# Shaping a nanobody interface with NADH-quinone oxidoreductase subunit C

Target, from bacterial NADH-quinone oxidoreductase subunit C: MKSSDPVVTRFKERFGDEILSVEEFRGQVAISVKSARVLDILRALRDDAECPFDMLADLTAVDYLRLDHPERFAVVYQLYSLLRNERIRIKAYVGEARCEIESAQALWGDANWLEREVWDLYGIRFLNHPDLRRILMPDNYTGHPLRKDYPLKGRGERSNFPKYTVEEPS

Starting binder, a 116-residue nanobody: QLQLVESGGGLVQAGGSLRLSCTASGSIRYQGWFRQGPGKEREFVAYIHVRRGRAYYADSVKGRFTISRDNAKNTLYLQMNSLKSEDTAVYYCAAPFPDSSGDSVWGKGTRVTVSS

The two are predicted to dock like this:
């Protein structure tokens, strides 16, 4: 998809105040946005009349710690349109102090476990997620292993893992 | 009932390589490696999304370790290169229960010792 594509142009006209940058690399468009209206933005892309992004291909995160970047995190949405065979990447910037963003689960069911993965690994909270809890680490675990300042020696990890000693009844 | 079986641990000299395996007995969506060194707490090593193949690594192993899966054998691998003495640990395989209701299932672990 080119940054000159009509869908990108319509998006810029509608959400201009939310857009931080538009990038094109190897035929793929990435739009960086503020997080406050991310659900409105994602819904508009899903429901676009000419190029509906009806599939969430992936949902990931980035930690920009120690990089010259205004926000610590991004949540990265890779969207796909079956109708147009087109891809777009949305990068929603999330700060460290209010490390939260609205859940996209209501828009795409595939967001459910992908947001739990991001929560488990990065500690980005997804508001209104129906069951936001850790996937791999135990519920009482006090760290997020893909944060660039992890692990902090002695910072709650010492008692996080229960002894794994009992066979589960079938 | 979901079971995870690790293998491939052993004694290796610093700078050497070793490959760990973990076979799962049932369907899983995520699978990963943790390790526990002598006198230390258990720490995250690497994590993979089974269907997508996307992998995550702790910073301490990034660039040296590679996680991968053979989905036909339901087996997770951890290729460990450029091993250091601080990589000495018991390595545990883990996977979340598929029903999203509980904690992860853990293997019994496989020991890796890196000698100088």
């Amino acid at each position: 998809m080119k940054s000159s594509d009509p869908v990108v142009t319509r998006f810029k006209e509608r959400f201009g105040d939310e857009i931080l940058s538009v990038e094109e690399f190897r035929g793929q468009v990435a739009i960086s946005v503020k997080s406050a209206r991310v659900l409105d933005i994602l819904r508009a892309l899903r429901d676009d009349a000419e190029c509906p992004f009806d599939m969430l291909a992936d949902l990931t995160a980035v930690d920009y710690l120690r990089l010259d970047h205004p926000e610590r995190f991004a949540v990265v949405y890779q969207l796909y349109s079956l109708l147009r065979n087109e891809r777009i990447r949305i990068k929603a910037y999330v700060g460290e102090a209010r490390c939260e963003i609205e859940s996209a689960q209501a828009l795409w069911g595939d967001a459910n476990w992908l947001e739990r993965e991001v929560w488990d690994l990065y500690g980005i909270r997804f508001l209104n997620h129906p069951d936001l809890r850790r996937i791999l680490m135990p519920d009482n675990y006090t760290g997020h292993p893909l944060r660039k300042d992890y692990p902090l020696k002695g910072r709650g990890e010492r008692s996080n893992f229960p002894k794994y000693t009992v066979e589960e009844p079938s | 009932q979901l079971q995870l079986v690790e293998s491939g641990g052993g004694l290796v000299q610093a700078g050497g390589s070793l490959r760990l395996s973990c076979t799962a007995s049932g369907s899983i969506r995520y699978q990963g490696w943790f390790r526990q060194g002598p006198g230390k707490e258990r720490e995250f090593v690497a994590y993979i999304h089974v269907r997508r193949g996307r992998a995550y690594y702790a910073d301490s192993v990034k660039g040296r370790f590679t996680i991968s899966r053979d989905n036909a054998k339901n087996t997770l691998y951890l290729q460990m290169n450029s091993l250091k003495s601080e990589d000495t640990a018991v390595y545990y395989c883990a996977a979340p229960f598929p029903d999203s209701s509980g904690d992860s299932v853990w293997g019994k672990g496989t020991r890796v010792t890196v000698s100088s």

The target site combines a hydrophobic surface (Trp113, Leu121, Ile135, Leu136, Met137) with acidic Asp58 and Glu117 and a loop bearing Arg133. All structures and binding outcomes here are computed, not measured.

Numbering runs sequentially along each chain, without an antibody scheme. Each step modifies the parent, the best design so far. Substituted residues belong to the binder, and their contact partners to the target.

## Around Trp113 and Arg133

Step 1, p.Ser100Pro, replaces a serine whose backbone hydrogen-bonds to target Arg133. With proline in place, predicted binding is weaker than for the parent, which is kept. The variant has no reliable pose, so contacts cannot explain the loss.

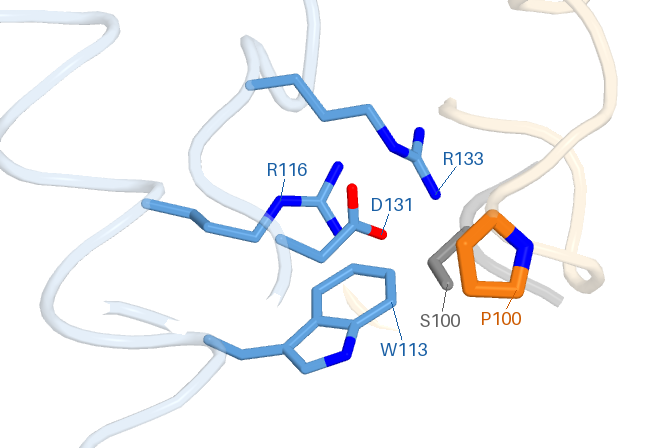
The p.Ser100Pro variant laid onto the parent's pose, with the old side chain gray, the new one orange, and target Trp113, Arg116, Asp131 and Arg133 blue. In every panel, a dashed line is a polar contact in that particular model; the text counts only contacts that most of the models share.

Step 2, p.Arg29Ala, shortens a side chain resting against target Trp113. The modelled association improves greatly, and this variant becomes the parent. Alanine only grazes Trp113, but the pose shifts: binder Tyr30 reaches Leu136, binder Phe34 trades Leu136 for Pro138, and the backbone of binder Phe44 bonds to Tyr141. Removing the long arginine probably lets the whole face settle better.

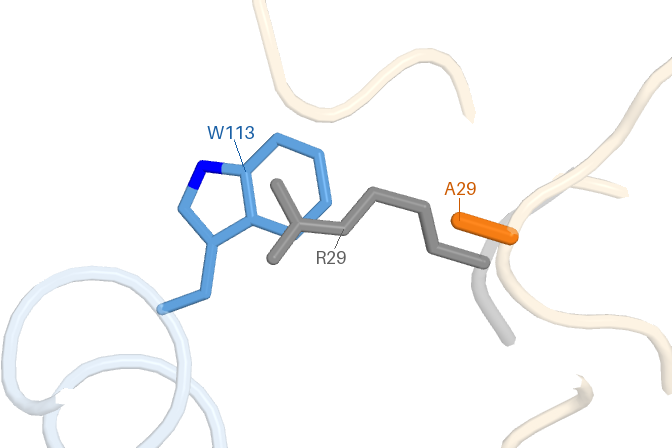
The p.Arg29Ala substitution beside target Trp113.

Step 3 combines p.Tyr30His, p.Arg54Glu, p.Ser100Arg and p.Gly102Ala. Tyr30 lies on the hydrophobic surface and hydrogen-bonds to Glu117, Arg54 forms salt bridges with Asp58 and Glu117, and Ser100 and Gly102 sit by Arg133. The variant is predicted to bind about as well as the parent, which stays. In a different pose, His30 bonds to Asp58 and Glu117, perhaps compensating for the other new residues, which make no lasting contact.

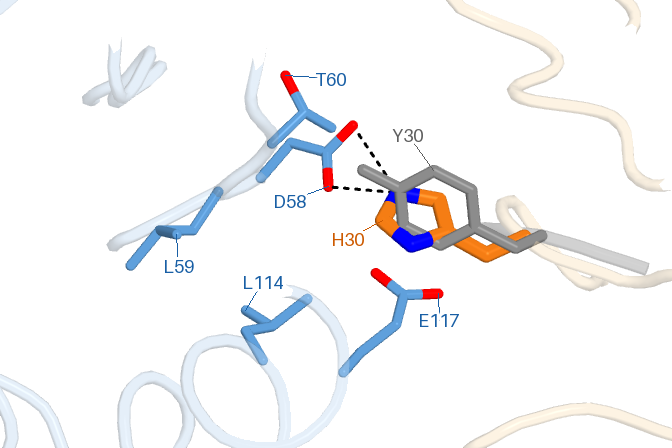
The p.Tyr30His substitution near target Asp58 and Glu117, with the parent laid onto the new pose.

Step 4, p.Gly102Ser, alters a glycine that skims target Arg133 and Asp139. Calculations indicate a roughly neutral effect on complex formation, and glycine is retained. Serine finds no steady partner, so its hydroxyl seems to add nothing.

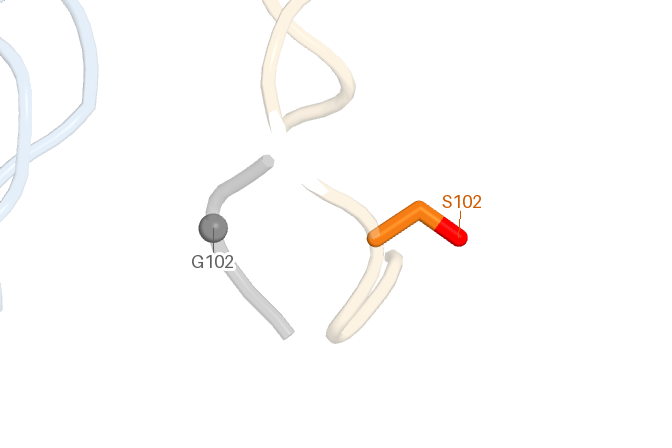
The p.Gly102Ser substitution, with the parent laid onto the new pose and no target residue close enough to draw.

## The acidic patch and its hydrophobic border

Step 5 brings together p.Tyr47Leu, p.Arg52His, p.Arg54Lys and p.Tyr56Thr. The arginines pair with target Asp58, the tyrosines contact Leu136, and Arg54 and Tyr56 also engage Glu117. The model expects binding to fall sharply, and the set is dropped. No dependable pose emerges, and no single substitution can be blamed.

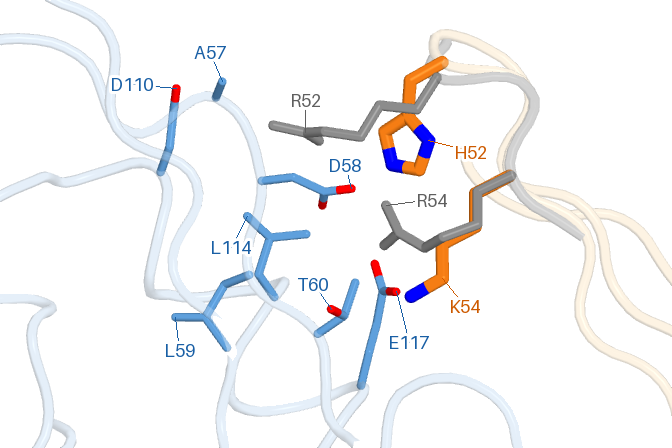
The p.Arg54Lys and p.Arg52His substitutions laid onto the parent's pose near target Asp58, Asp110 and Glu117.

Step 6, p.His49Asn, replaces a histidine in faint contact with target Glu117. With asparagine in place, predicted binding is stronger, giving a new parent. Asn49 hydrogen-bonds to Glu117, and binder Arg51 gains a salt bridge with Asp110, although binder Trp106 leaves Pro169. The compact amide probably presents a better-placed donor to the carboxylate.

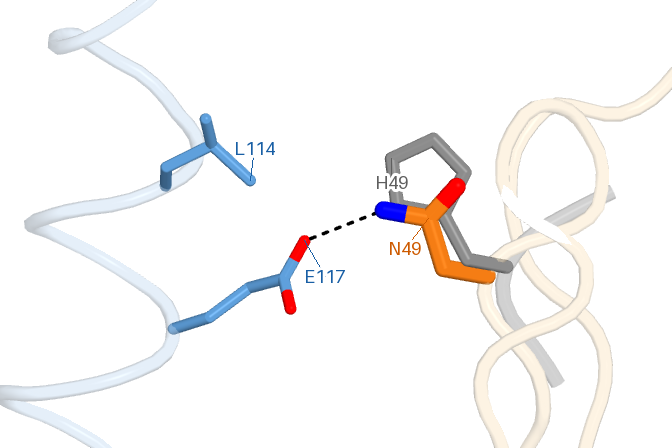
The p.His49Asn substitution with target Leu114 and Glu117.

Step 7, p.Tyr47Gln, exchanges a ring lying against target Leu136. The modelled association deteriorates markedly, so tyrosine stays. Glutamine contacts Leu121 and Leu136, but the pose shifts and the contacts gained in step 2 disappear. The ring may help set the binder's orientation.

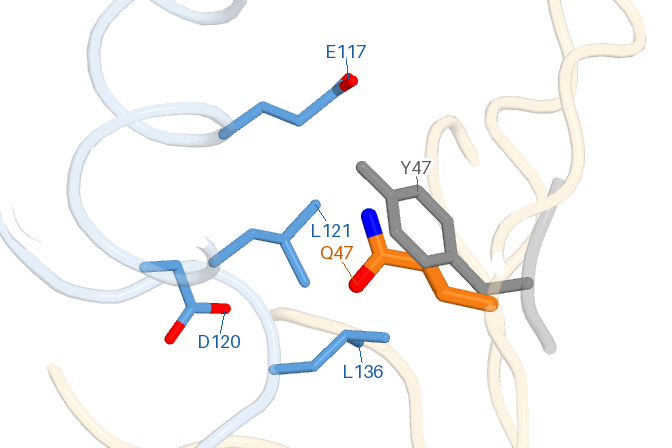
The p.Tyr47Gln substitution among target Glu117, Asp120, Leu121 and Leu136.

Step 8, p.Tyr30Trp, enlarges the residue that bonds to target Glu117 and nestles against Trp113, Ile135 and Leu136. It is predicted to make the nanobody bind far worse and is discarded. No trustworthy pose results; plausibly the indole is too bulky and cannot reproduce the hydroxyl's bond.

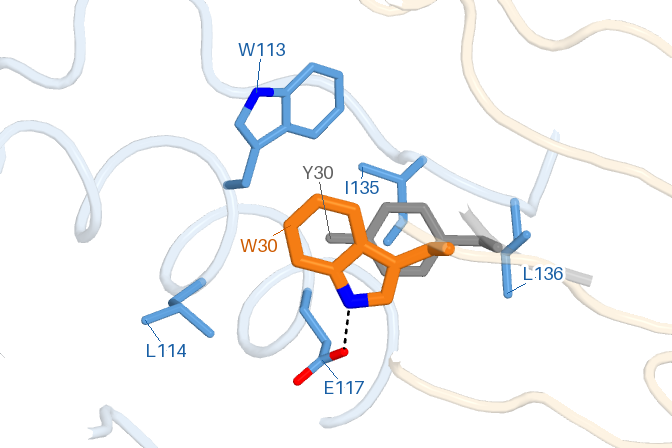
The p.Tyr30Trp substitution among target Trp113, Glu117, Ile135 and Leu136.

## The binder's CDR3 loop

Step 9, p.Pro98Ser, changes a proline that lies against target Trp113 and Ile135 while its backbone bonds to Arg116 and Arg133. Calculations indicate that this strongly disfavors complex formation, so proline remains. The variant cannot be placed reliably. In this parent, proline may supply both nonpolar contact and a useful loop shape.

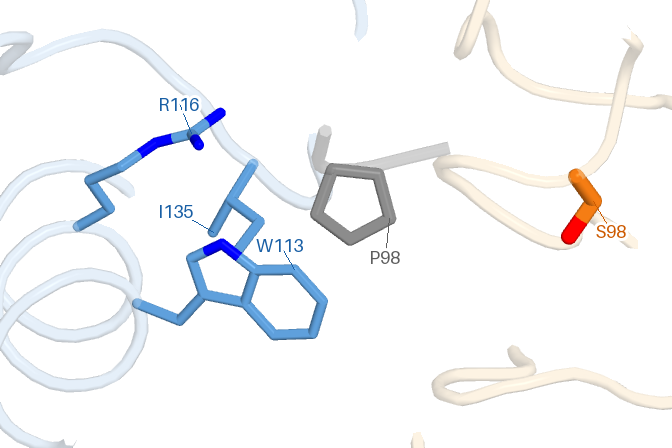
The p.Pro98Ser variant laid onto the parent's pose beside target Trp113, Arg116 and Ile135.

Step 10 combines p.Ala55Thr, p.Pro96His, p.Phe97Gly and p.Ser100Pro. Pro96 contacts Ile135 and Leu136, Ser100 now only brushes Arg133, and the others have no steady partner. The model expects binding to rise, and all four are carried forward.

In a shifted pose, His96 meets Trp113 and Ile135, while Pro100 rests on Trp113 and bonds through its backbone to Arg116 and Arg133. Thr55 stays clear of the target and Gly97 grazes Trp113. Binder Tyr47 gains a hydrogen bond to Asp120, and binder Pro98 eases away from Trp113. No substitution earns sole credit, but comparison with step 1 suggests that proline's effect at 100 depends on its surroundings.

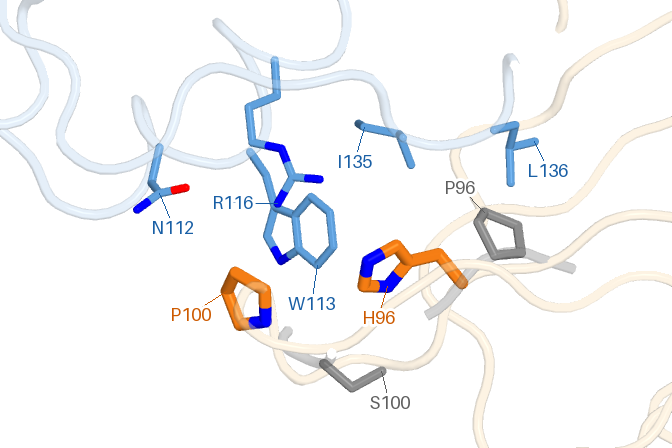
The p.Pro96His and p.Ser100Pro substitutions with target Trp113, Arg116, Ile135 and Leu136.

## From Asp58 to Leu136

Step 11, p.Arg54His, replaces the arginine paired with target Asp58 and Glu117. With histidine in place, predicted binding is weaker, and the parent stands. Hydrogen bonds replace those salt bridges, and binder Arg52 switches from Asp58 to Asp110. In this pose, mostly neutral histidine probably complements the acids less well.

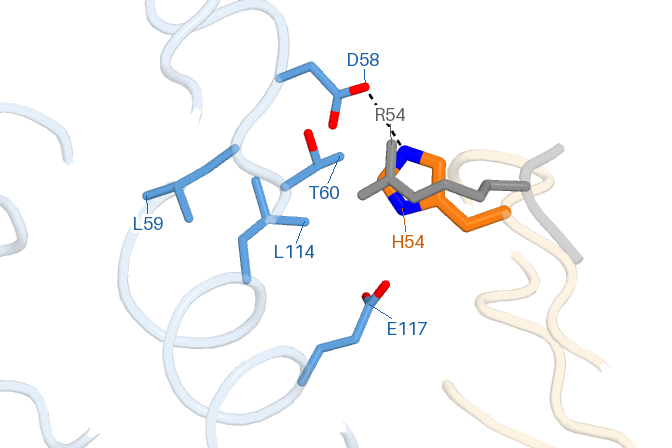
The p.Arg54His substitution facing target Asp58 and Glu117.

Step 12 introduces p.Gln31Met, p.Arg51Asn, p.His96Asp and p.Ser104Ala. Arg51 pairs with Asp110, His96 contacts Trp113 and Ile135, and the others skim Leu136. The modelled association deteriorates, and none is kept. Ala104 gains contact with Leu136, but the Asp110 salt bridge vanishes and Asp96 scarcely reaches the target. Either loss could contribute.

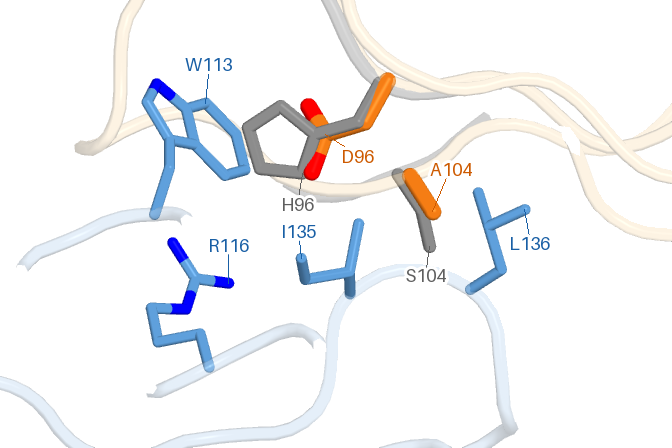
The p.His96Asp and p.Ser104Ala substitutions near target Trp113, Arg116, Ile135 and Leu136.

Step 13, p.Tyr56Leu, swaps a tyrosine that bonds to target Glu117 and lies against Leu121 and Leu146. The variant is predicted to bind far worse and is set aside. Leucine retains only Leu146, and binder Tyr47 loses Asp120 and Met137. Hydrophobicity alone apparently cannot replace tyrosine's reach and hydroxyl.

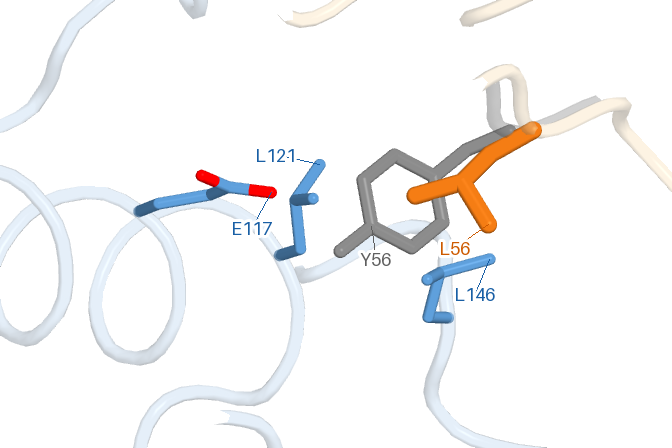
The p.Tyr56Leu substitution with target Glu117, Leu121 and Leu146.

Step 14 makes p.Arg52Leu, p.His96Val, p.Pro98Asp and p.Ser101Asp. Arg52 engages Asp58, Leu114 and the Ala57 backbone; His96 and Pro98 sit by Trp113; and Ser101's backbone bonds to Arg133. Calculations indicate that the set disfavors complex formation, so the parent continues. Val96 still finds nonpolar partners, but Leu52 forfeits the salt bridge and hydrogen bond, and Asp101 approaches target Asp131. Poorer charge matching is a plausible cause.

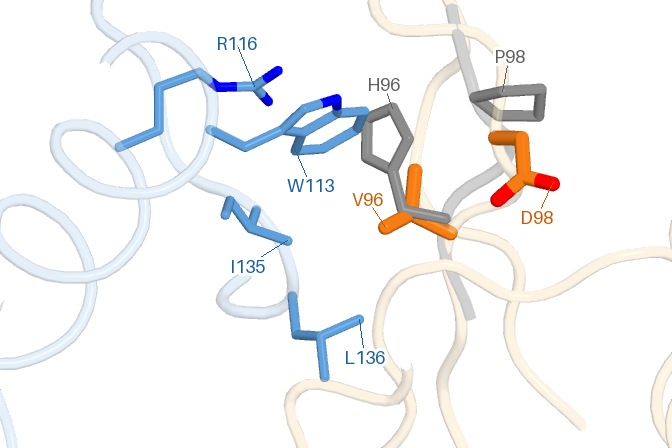
The p.His96Val and p.Pro98Asp substitutions near target Trp113, Arg116, Ile135 and Leu136.

Step 15 joins p.Tyr47Asn, p.Asp99Glu, p.Pro100Ile and p.Ser104Met. Tyr47 spans Asp120, Leu121, Leu136 and Met137, Pro100 engages Trp113, Arg116 and Arg133, and the others make glancing contacts. The model expects binding to fall steeply, and the set is rejected. The pose shifts, Asn47 holds only Leu136, and Ile100 loses Arg133. Met104's new contacts with Leu136 and Met137 apparently cannot compensate.

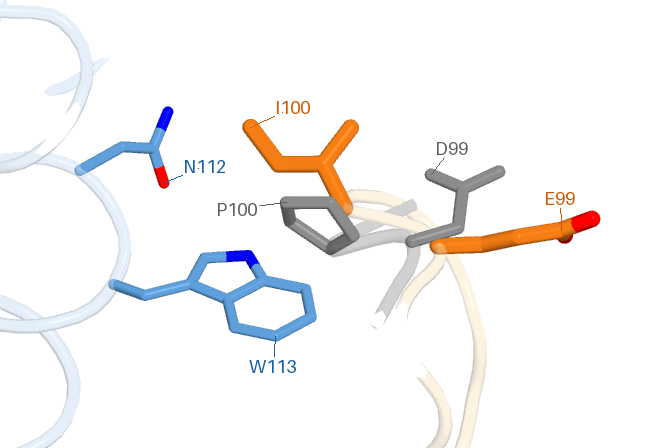
The p.Pro100Ile and p.Asp99Glu substitutions by target Asn112 and Trp113, with the parent laid onto the new pose.

## Along the Trp113 helix

Step 16, p.Tyr30Phe, removes the hydroxyl that bonds to target Glu117. With phenylalanine in place, predicted binding is weaker, so tyrosine is kept. The ring preserves its packing partners, which points to the lost hydrogen bond, although the contacts of binder Phe44 and Tyr47 also rearrange.

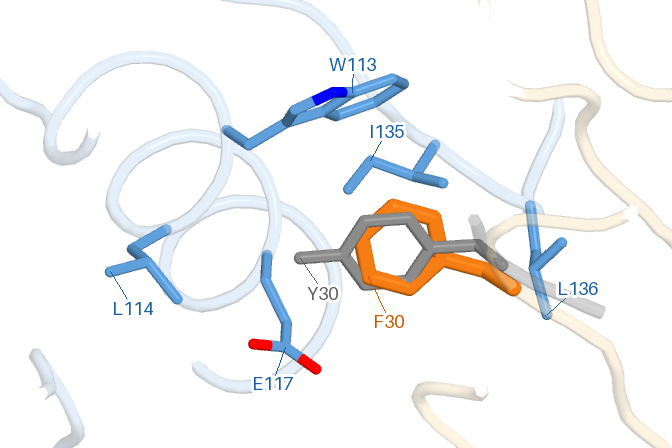
The p.Tyr30Phe substitution among target Trp113, Glu117, Ile135 and Leu136.

Step 17, p.Pro98Met, replaces a proline that now just brushes target Trp113. The modelled association seems to hold, and the parent is unchanged. Methionine makes similarly faint contact. Unlike serine in step 9, it enters a rearranged loop, where binder Pro100 may have taken over the anchoring role.

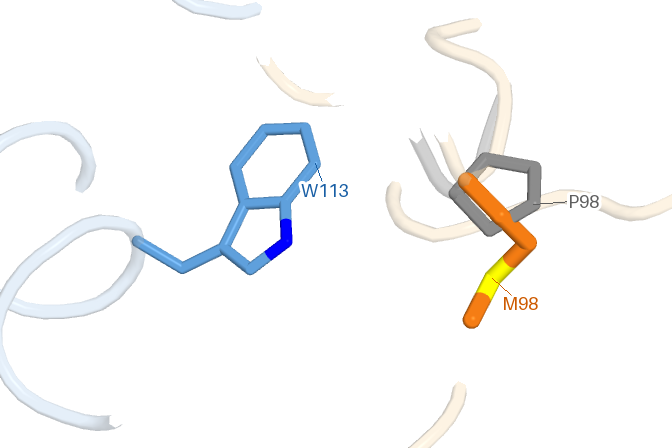
The p.Pro98Met substitution beside target Trp113.

Step 18 combines p.Tyr30His, p.Tyr47Gly, p.Arg54His and p.Asp103Glu. The tyrosines bond to Glu117 and Asp120 respectively, Arg54 pairs with Asp58 and Glu117, and Asp103 pairs with Arg133. The variant is predicted to bind far worse and is not adopted. Glu103 preserves its salt bridge, but His30 and His54 lose Glu117, and Gly47 has no stable contact. These losses probably add up.

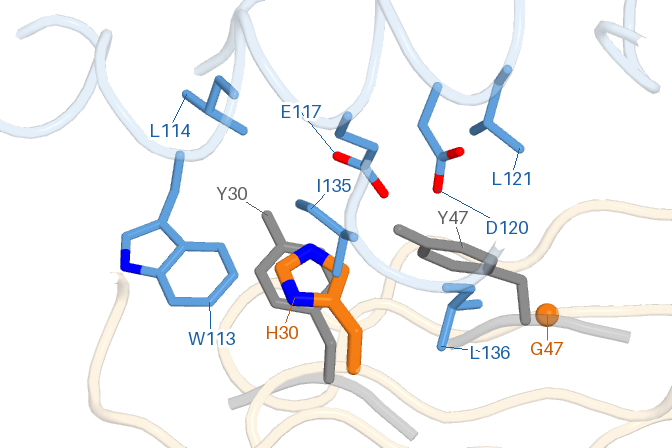
The p.Tyr30His and p.Tyr47Gly substitutions with target Trp113, Glu117, Asp120 and Leu136.

## The whole interface

The best design comes from step 10 and carries p.Arg29Ala, p.His49Asn, p.Ala55Thr, p.Pro96His, p.Phe97Gly and p.Ser100Pro. Its interface is modelled confidently, and its predicted binding is far better than the starting nanobody's.

Final sequence: QLQLVESGGGLVQAGGSLRLSCTASGSIAYQGWFRQGPGKEREFVAYINVRRGRTYYADSVKGRFTISRDNAKNTLYLQMNSLKSEDTAVYYCAAHGPDPSGDSVWGKGTRVTVSS

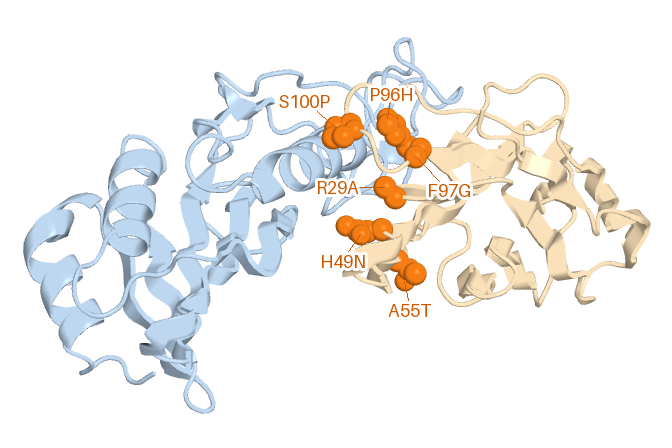
The final complex, with the target pale blue, the binder pale orange and side chains that differ from the start as orange spheres.

The predictions favor a binder that surrounds target Glu117 with hydrogen-bond donors while covering the neighboring hydrophobic surface. Tyrosines at binder positions 30, 47 and 56 combine ring packing with bonds to Glu117 or Asp120, and asparagine at 49 adds a compact donor. Arginines at 51, 52 and 54 complement the target's acids, with the most direct evidence at 54.

They also favor a small residue at 29 and a CDR3 that, with His96 and Pro100, covers target Trp113 and offers its backbone to Arg116 and Arg133. Positions 98 and 102 tolerate the single substitutions tried when they are only lightly engaged. In this pose, the predictions argue against replacing the three tyrosines, removing positive charge opposite Asp58, and, more tentatively, placing acidic side chains near target Ile135 or Asp131.